Mutating a minibinder against a thiosulfate sulfurtransferase

Our target is a thiosulfate sulfurtransferase from Bacillota, possibly just one domain of it: MKRDLKEVQIIDTREKDEYDGAVKYGEKIGGHIPEAINIPFSTLFNDNGTLKSNSDIETILTEAGITKDKKVVSYCTAGIRSAYMTIVLEMLGYSDSLNYDDSFYSWAASSSSEVIK

Our starting design is an 80-residue minibinder: HNYHISNWSFLRAYMPEEPELEERNGKPSAEERRRNREAALRAYRLVQKGSEESAKEAIRLLRENGLYYMADFFREEFGL

Here is the predicted structure of the unmutated complex.
Amino acid sequence: MKRDLKEVQIIDTREKDEYDGAVKYGEKIGGHIPEAINIPFSTLFNDNGTLKSNSDIETILTEAGITKDKKVVSYCTAGIRSAYMTIVLEMLGYSDSLNYDDSFYSWAASSSSEVIK
Amino acid sequence: HNYHISNWSFLRAYMPEEPELEERNGKPSAEERRRNREAALRAYRLVQKGSEESAKEAIRLLRENGLYYMADFFREEFGL
């Protein structure tokens, strides 16, 4: 398999403070998975709570450096927000999107896992 | 005959912690959530084809996979 971390795009769908190291939910350690790009799930919604337009969301993704030519893996703390992110990515044509269902809880619990910040 | 559903309406109807699944089986496992997500996306792609026949197939597929809330939501939206 030619795919590795450098060929996979990882989205951390948590809020920025969690991405930067805050521990809010009993994680073993704060931070994010190496190479993960923070796109808080909340930024996909308008102030009135509706989902942003396809073009607005695509702008958010492209400005974050997410491209359609590589696989995307999304995670959050427990895999719920990131499951919604995976659906959104598929609806916008980011095919072969995956959810890391165990998310940061599982990653942070492993003594061999590298965490940034 | 309008068989279109917005991405917001689809996303809102999608529930990875399905109430019907929780009632019957407790919280769904990660594998069950993955299967539900895949079934929901197959139904989404069927609805995007825009025909009554593909909309009916999407509803049937959702029911076959236990996604009753989504199936009922689409049926009501499409008048089926």

The site has a hydrophobic patch, formed by target F45, L51, Y84, I87, V88 and M91, with polar N54 at one edge and acidic D101 on a nearby loop. The binder's first helix lies across the patch, and its second runs from target D101 toward M91. From here on, I label target residues as such, and all others are the binder's.

Every structure and every effect on binding here is computed, not measured. Each candidate is built from, and compared with, the best so far, which I call the working design.

1. We begin with W8I/E17S/L41M. W8 rests on target F45, T50 and L51, L41 lies against target I87 and E90, and E17 has no regular partner. The variant's grip on the target is predicted to loosen, and no reliable bound structure emerges. Isoleucine may cover too little of the surface that tryptophan spans, though L41M could also contribute. We keep the starting design.

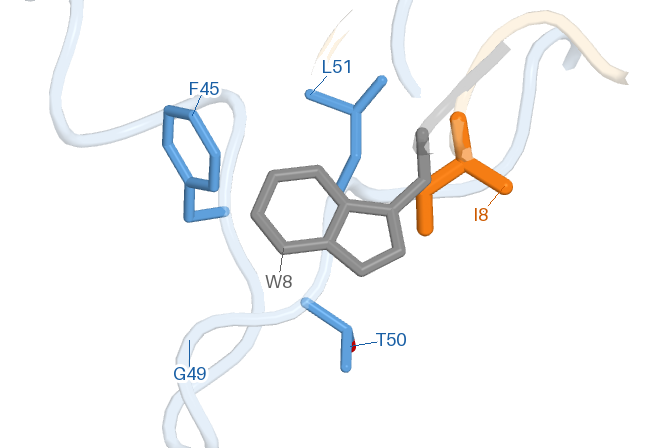
W8I beside target F45, T50 and L51, with the old side chain gray, the new one orange and target residues blue. Each close-up shows one of several predicted models, with close polar atoms joined by dashes; the description keeps to bonds found in a majority of the models.

2. Next is N7L/Y14I/L41I. N7 hydrogen-bonds to target N54 and touches target M91, Y14 lies on target Y84 and I87, and L41 also meets target I87. Should these mutations be made, recognition is expected to deteriorate sharply. The binder's placement becomes uncertain. Leucine cannot make the side-chain hydrogen bond, and isoleucine, branching close to the backbone, may fit the other two positions poorly.

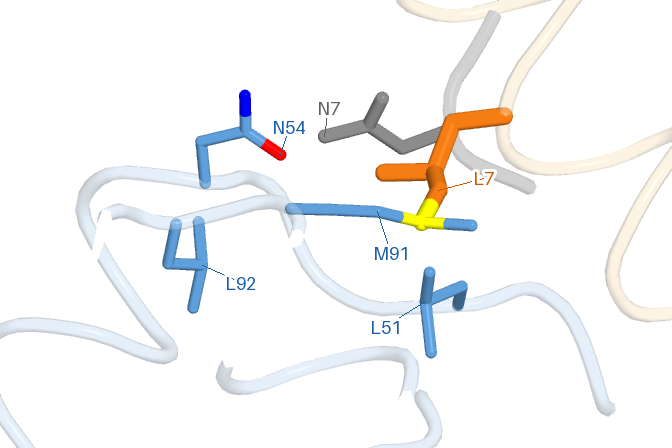
N7L with target L51, N54, M91 and L92.

3. Y14F/Y44L replaces two tyrosines, one against target Y84 and I87, the other against target M91. My guess, from the modelling, is that binding weakens greatly. No convincing complex forms. Position 14 loses only a hydroxyl while position 44 loses its whole ring, which makes Y44L the more natural suspect, but the pair is not separated.

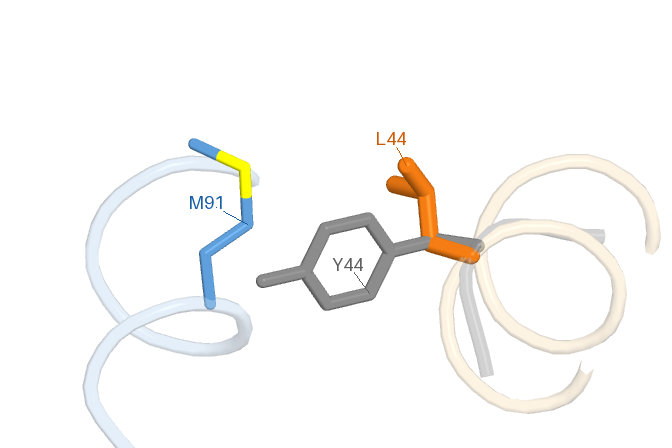
Y44L overlaid on the working design's pose, with target M91.

4. N7Q/A30S changes both ends of the interface: N7 by target N54 and M91, and A30 against target D101. The pair improves predicted binding. Q7 keeps the hydrogen bond to target N54 and reaches the backbone of target M91 for another. S30 hydrogen-bonds to target D101, which R33 now touches too. Small extensions toward polar partners plausibly help, and this becomes the working design.

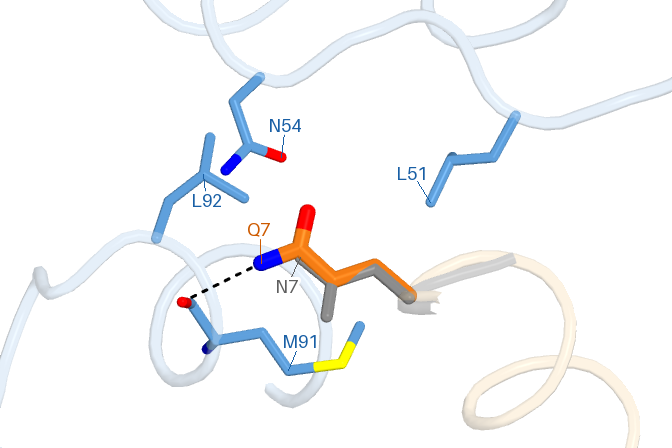
N7Q with target L51, N54, M91 and L92.

5. In E18D/P19K, the original E18 leans on target A83 and Y84, while P19 only grazes target I80. The modelled grip loosens a great deal. D18 hydrogen-bonds to target Y84, K19 finds no partner, and R37 picks up target A83. However, L11 leaves target V88, and target D101 loses its hydrogen bond from S30 and its packing with R33. The binder seems to shift, giving up more than it gains.

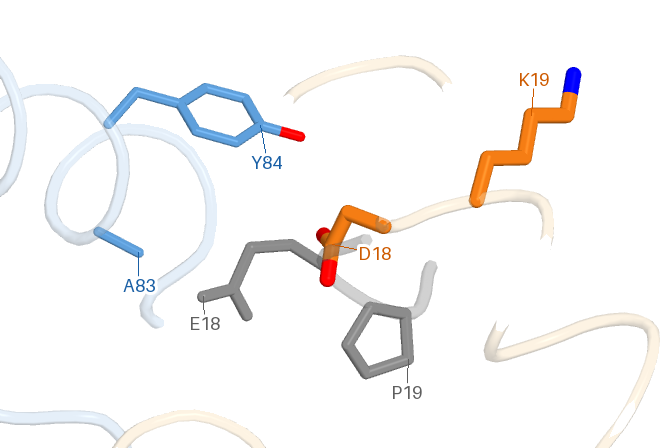
E18D/P19K with target A83 and Y84.

6. Now consider F10I/S30T. F10 covers target I87 and M91, and S30 hydrogen-bonds to target D101. With both mutations, predicted recognition deteriorates severely, leaving no dependable picture of the contacts. Isoleucine may lack the ring's reach across the patch, and threonine, although it keeps a hydroxyl, adds a methyl group that could crowd the target's loop.

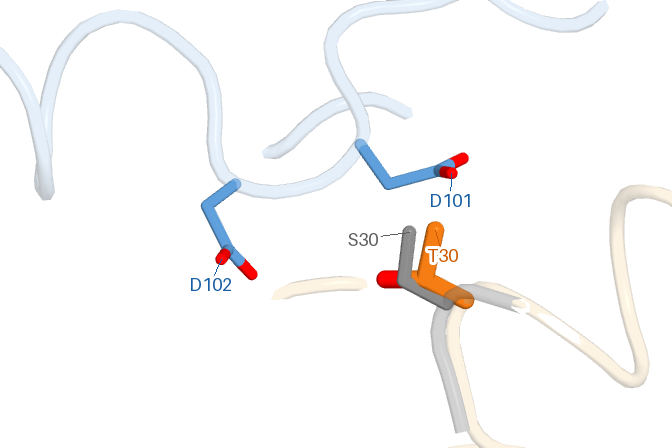
S30T overlaid on the working design's pose, with target D101 and D102.

7. R33Y/R37Y exchanges two arginines that form salt bridges with target D101. R33 also hydrogen-bonds to the backbone of target G79, and R37 rests on target I87. I expect much weaker binding, and the computed complex is unreliable. Tyrosine offers packing surface but no positive charge, so the acidic target residue probably goes unsatisfied.

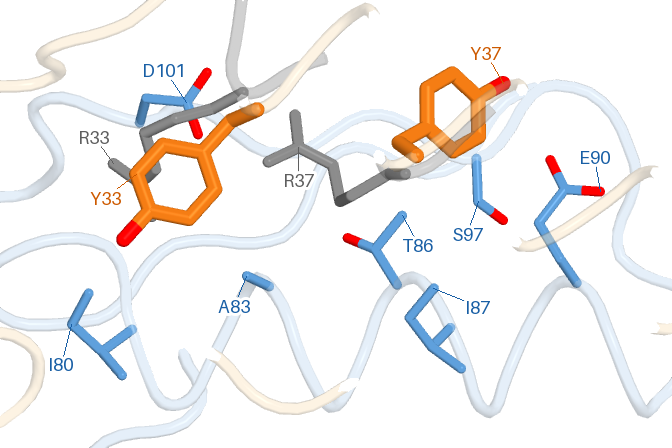
R33Y/R37Y overlaid on the working design's pose, with target I80, I87 and D101 among the residues drawn.

8. W8M/R37H/Y44M alters W8 on target F45, T50 and L51, R37 at target I87 and D101, and Y44 on target M91. It weakens predicted binding drastically, and the binder finds no settled position. Two broad rings become flexible chains, and arginine becomes a shorter, mostly neutral histidine. Any of these could be responsible.

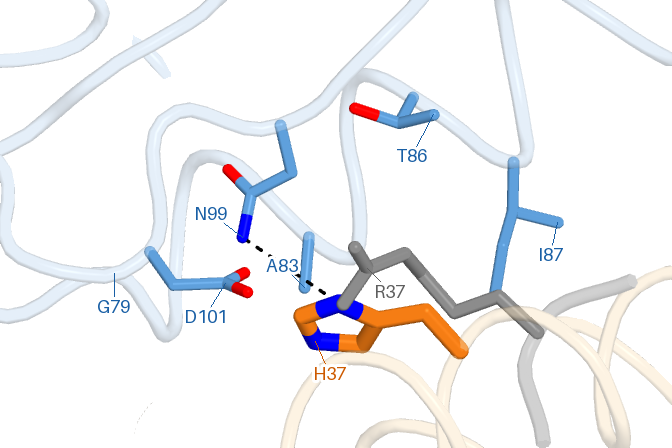
R37H with target T86, I87, N99 and D101 among the residues drawn.

9. We turn to Q7F/M15F. Q7 hydrogen-bonds to target N54 and the target M91 backbone, while M15 touches target Y84 and hydrogen-bonds to it through its own backbone. The computed grip becomes far looser, with no trustworthy arrangement of the chains. Phenylalanine has no polar group to offer at position 7, and may be too rigid at 15.

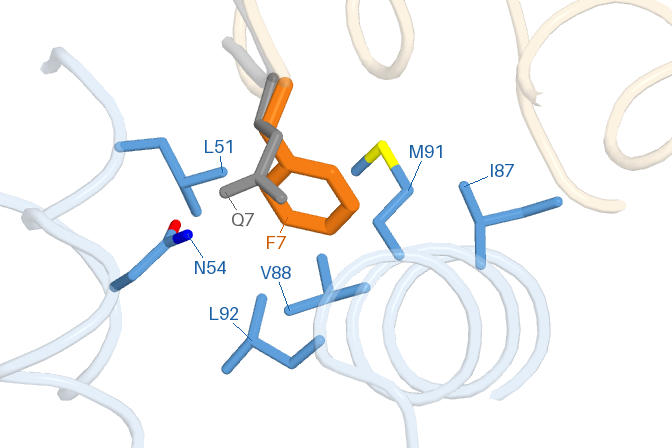
Q7F overlaid on the working design's pose, with target N54, M91 and their neighbours.

10. Q7N/P16A/E38R restores asparagine beside target N54 and M91, and changes two residues with no lasting target contact. With these mutations, recognition is expected to improve. N7 still hydrogen-bonds to target N54, though not to the target M91 backbone, and neither A16 nor R38 engages the target. E18 gains a hydrogen bond to target Y84, and R34 forms a salt bridge with target D101, which loses the S30 hydrogen bond and R33 packing. Perhaps removing a helical proline or reversing a charge repositions these side chains. We carry all three mutations forward.

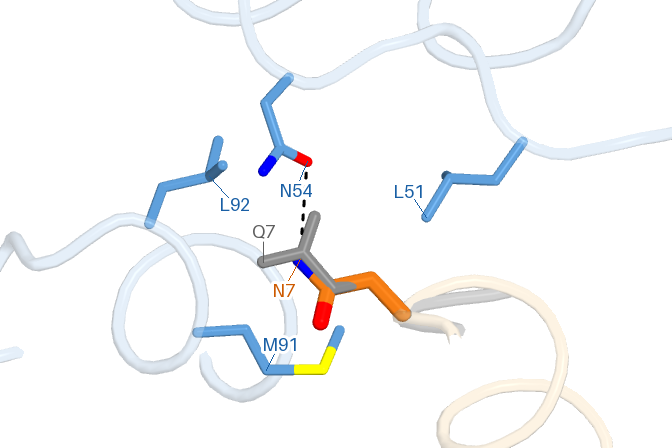
Q7N with target L51, N54, M91 and L92.

11. L11I/M15Y goes to the middle of the patch. L11 nestles among target F45, L51, Y84, I87 and V88, and M15 lies on target Y84. My expectation is a large loss of binding, with no credible bound structure to inspect. In such enclosed surroundings, even moving leucine's branch point could spoil the fit, and position 15 again receives a bulky ring.

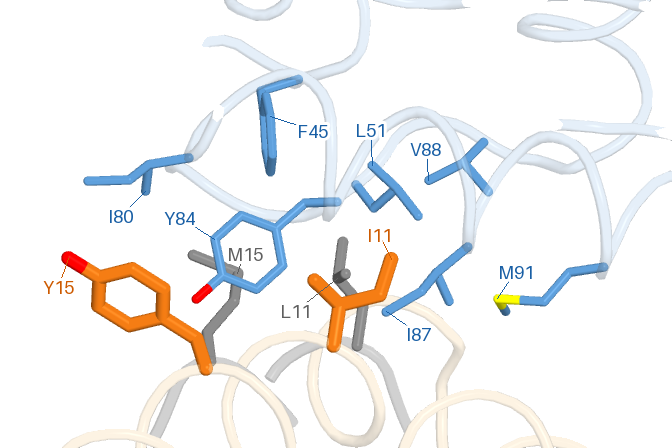
L11I/M15Y with target F45, L51, Y84, I87 and V88 among the residues drawn.

12. In N7F/R33F, we replace N7, at target N54 and M91, and R33, which here only brushes target A78 and I80. The pair greatly weakens modelled binding and leaves the docking unresolved. Every candidate so far with a hydrophobic residue at position 7 fares badly, suggesting that target N54 wants a polar partner, although each carries other mutations.

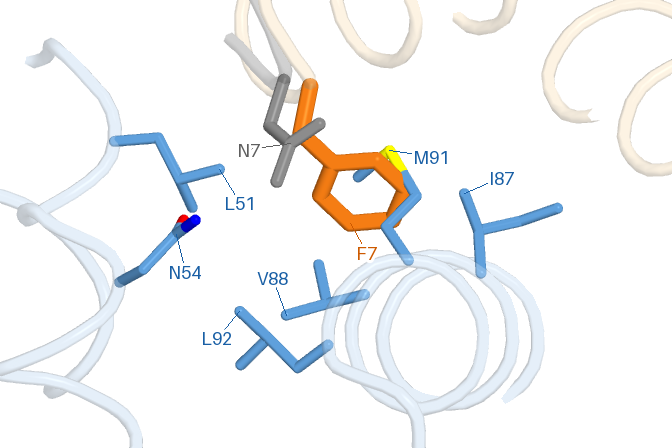
N7F overlaid on the working design's pose, with target N54, M91 and their neighbours.

13. E23I/R63K involves the first and third helices, at positions that make no sustained contact with the target. The grip is predicted to tighten. Neither new side chain engages the target, so the contacts do not explain the gain; an effect on the binder's own fold is possible. This is our new working design.

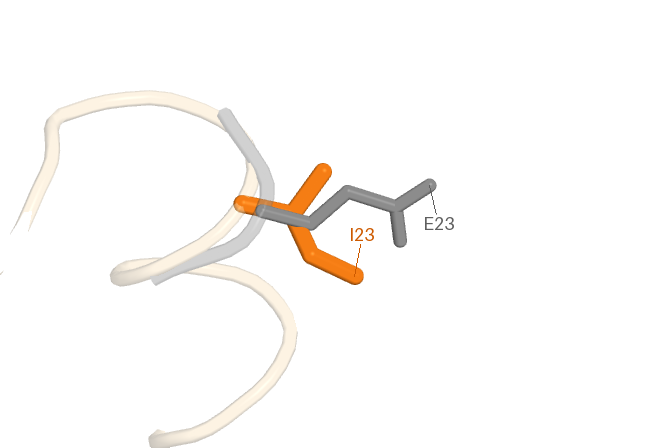
E23I, with no target residue near enough to draw.

14. H4S/S9R changes a loop residue and a first-helix residue, neither in regular contact with the target. Should we make them, predicted recognition will deteriorate. S4 and R9 also stay off the target, and the contacts offer no reason for the loss.

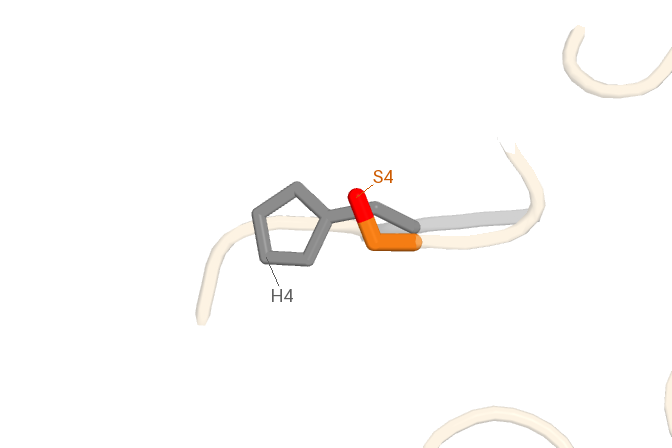
H4S, with no target residue near enough to draw.

15. S30T/L41K/Y44H runs along the second helix, where S30 touches target D101, L41 meets target I87 and E90, and Y44 meets target M91. My guess from the computation is that binding weakens severely. No clear binding mode remains. Lysine might in principle pair with target E90, but it also brings charge against target I87, and histidine offers target M91 a smaller, more polar ring.

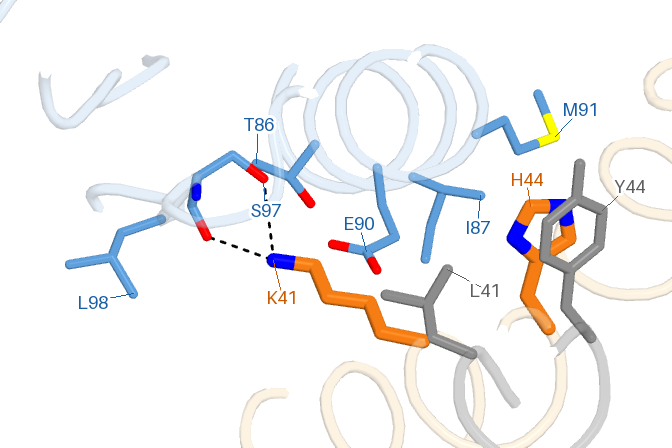
L41K/Y44H with target I87, E90 and M91 among the residues drawn.

16. P19G/E22K/E32A changes three residues without steady partners on the target. It leaves predicted binding about the same. The replacements make no lasting contacts either, so these positions appear tolerant, at least in this combination. The working design stays as it is.

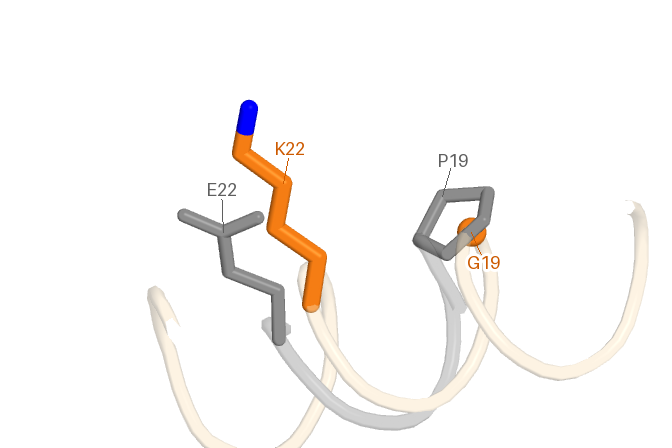
P19G/E22K, with no target residue near enough to draw.

17. H4S/E18G pairs a loop position away from the target with E18, which lies against target Y84 and hydrogen-bonds to it. The grip is expected to loosen. Neither new residue holds on to the target. Glycine removes the side chain that met Y84, a plausible cause, but H4S has already appeared in a candidate predicted to be weaker.

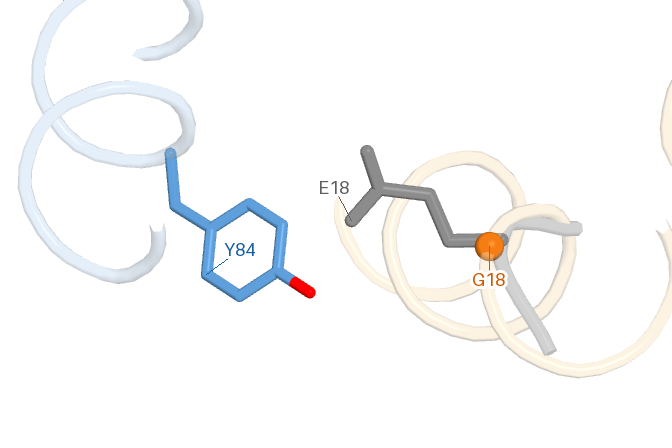
E18G with target Y84.

18. M15F/E18H/R34N replaces two residues on target Y84, along with the arginine that pairs with target D101. With this set, modelled recognition deteriorates sharply, and the chains adopt no believable arrangement. Rings at 15 and 18 may crowd the target's tyrosine, while asparagine cannot sustain a salt bridge.

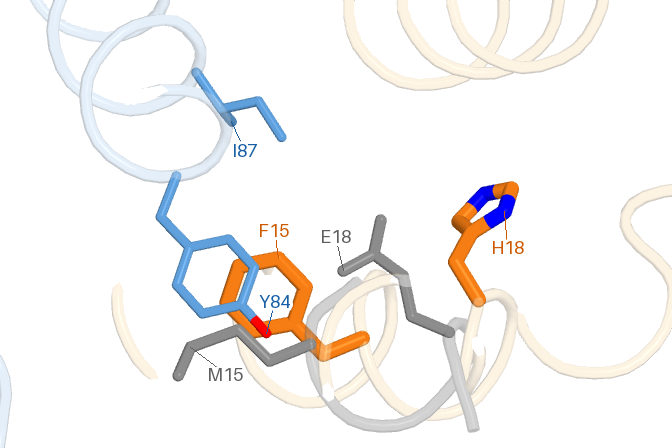
M15F/E18H with target Y84 and I87.

19. S9R/E18G combines S9, which has no regular target partner, with E18 at target Y84. I expect weaker binding. R9 gains nothing, and G18 again loses the contact. All pairings of H4S, S9R and E18G now fare worse, so no single mutation explains them all, and only E18G has a visible cost at the interface.

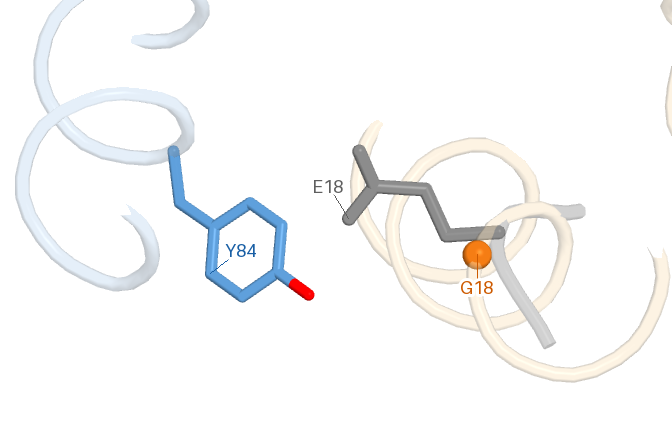
E18G beside target Y84.

The best design overall is candidate 13, which carries P16A/E23I/A30S/E38R/R63K: HNYHISNWSFLRAYMAEEPELEIRNGKPSSEERRRNRRAALRAYRLVQKGSEESAKEAIRLLKENGLYYMADFFREEFGL

Its interface is confidently modelled, and its predicted binding is far better than at the start. Yet of the five changed residues, only S30 keeps contact with the target.

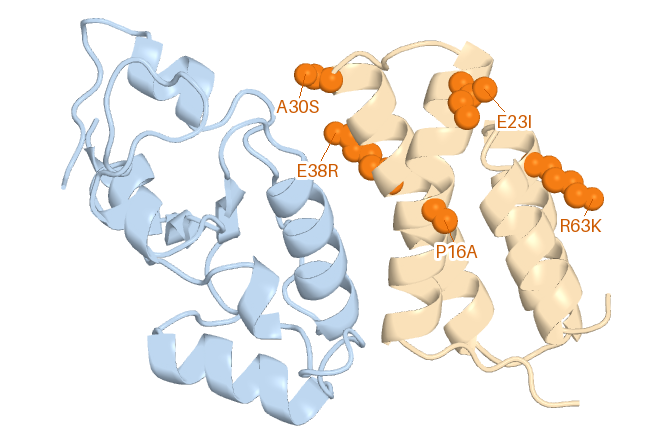
The final complex, with the target pale blue, the binder pale orange and the side chains that differ from the start as orange spheres.

So what does this target want? Mutations always come in groups here, so the preferences at single positions are inferences. On the hydrophobic patch, the predictions favor keeping W8 over target F45 and L51, F10 over target I87 and M91, and leucine at 11 in the middle. They favor Y14, a flexible M15 and E18 around target Y84, with L41 on target I87 and Y44 on target M91.

At the edges, they favor polar chemistry. An amide at position 7, asparagine or glutamine, serves target N54. Near target D101, a small serine at 30 and a group of arginines do well: in the final design R34 makes the salt bridge, R33 hydrogen-bonds to the target G79 backbone, and R37 lies along target T86 and I87.

The predictions argue against shrinking the aromatic residues, swapping the interface leucines for isoleucine, putting rings at 7 or 15, shortening E18, or giving up the arginines. They favor preserving this core while exploring its polar rim and the positions away from the target, where mutations can help or hurt without making any contact.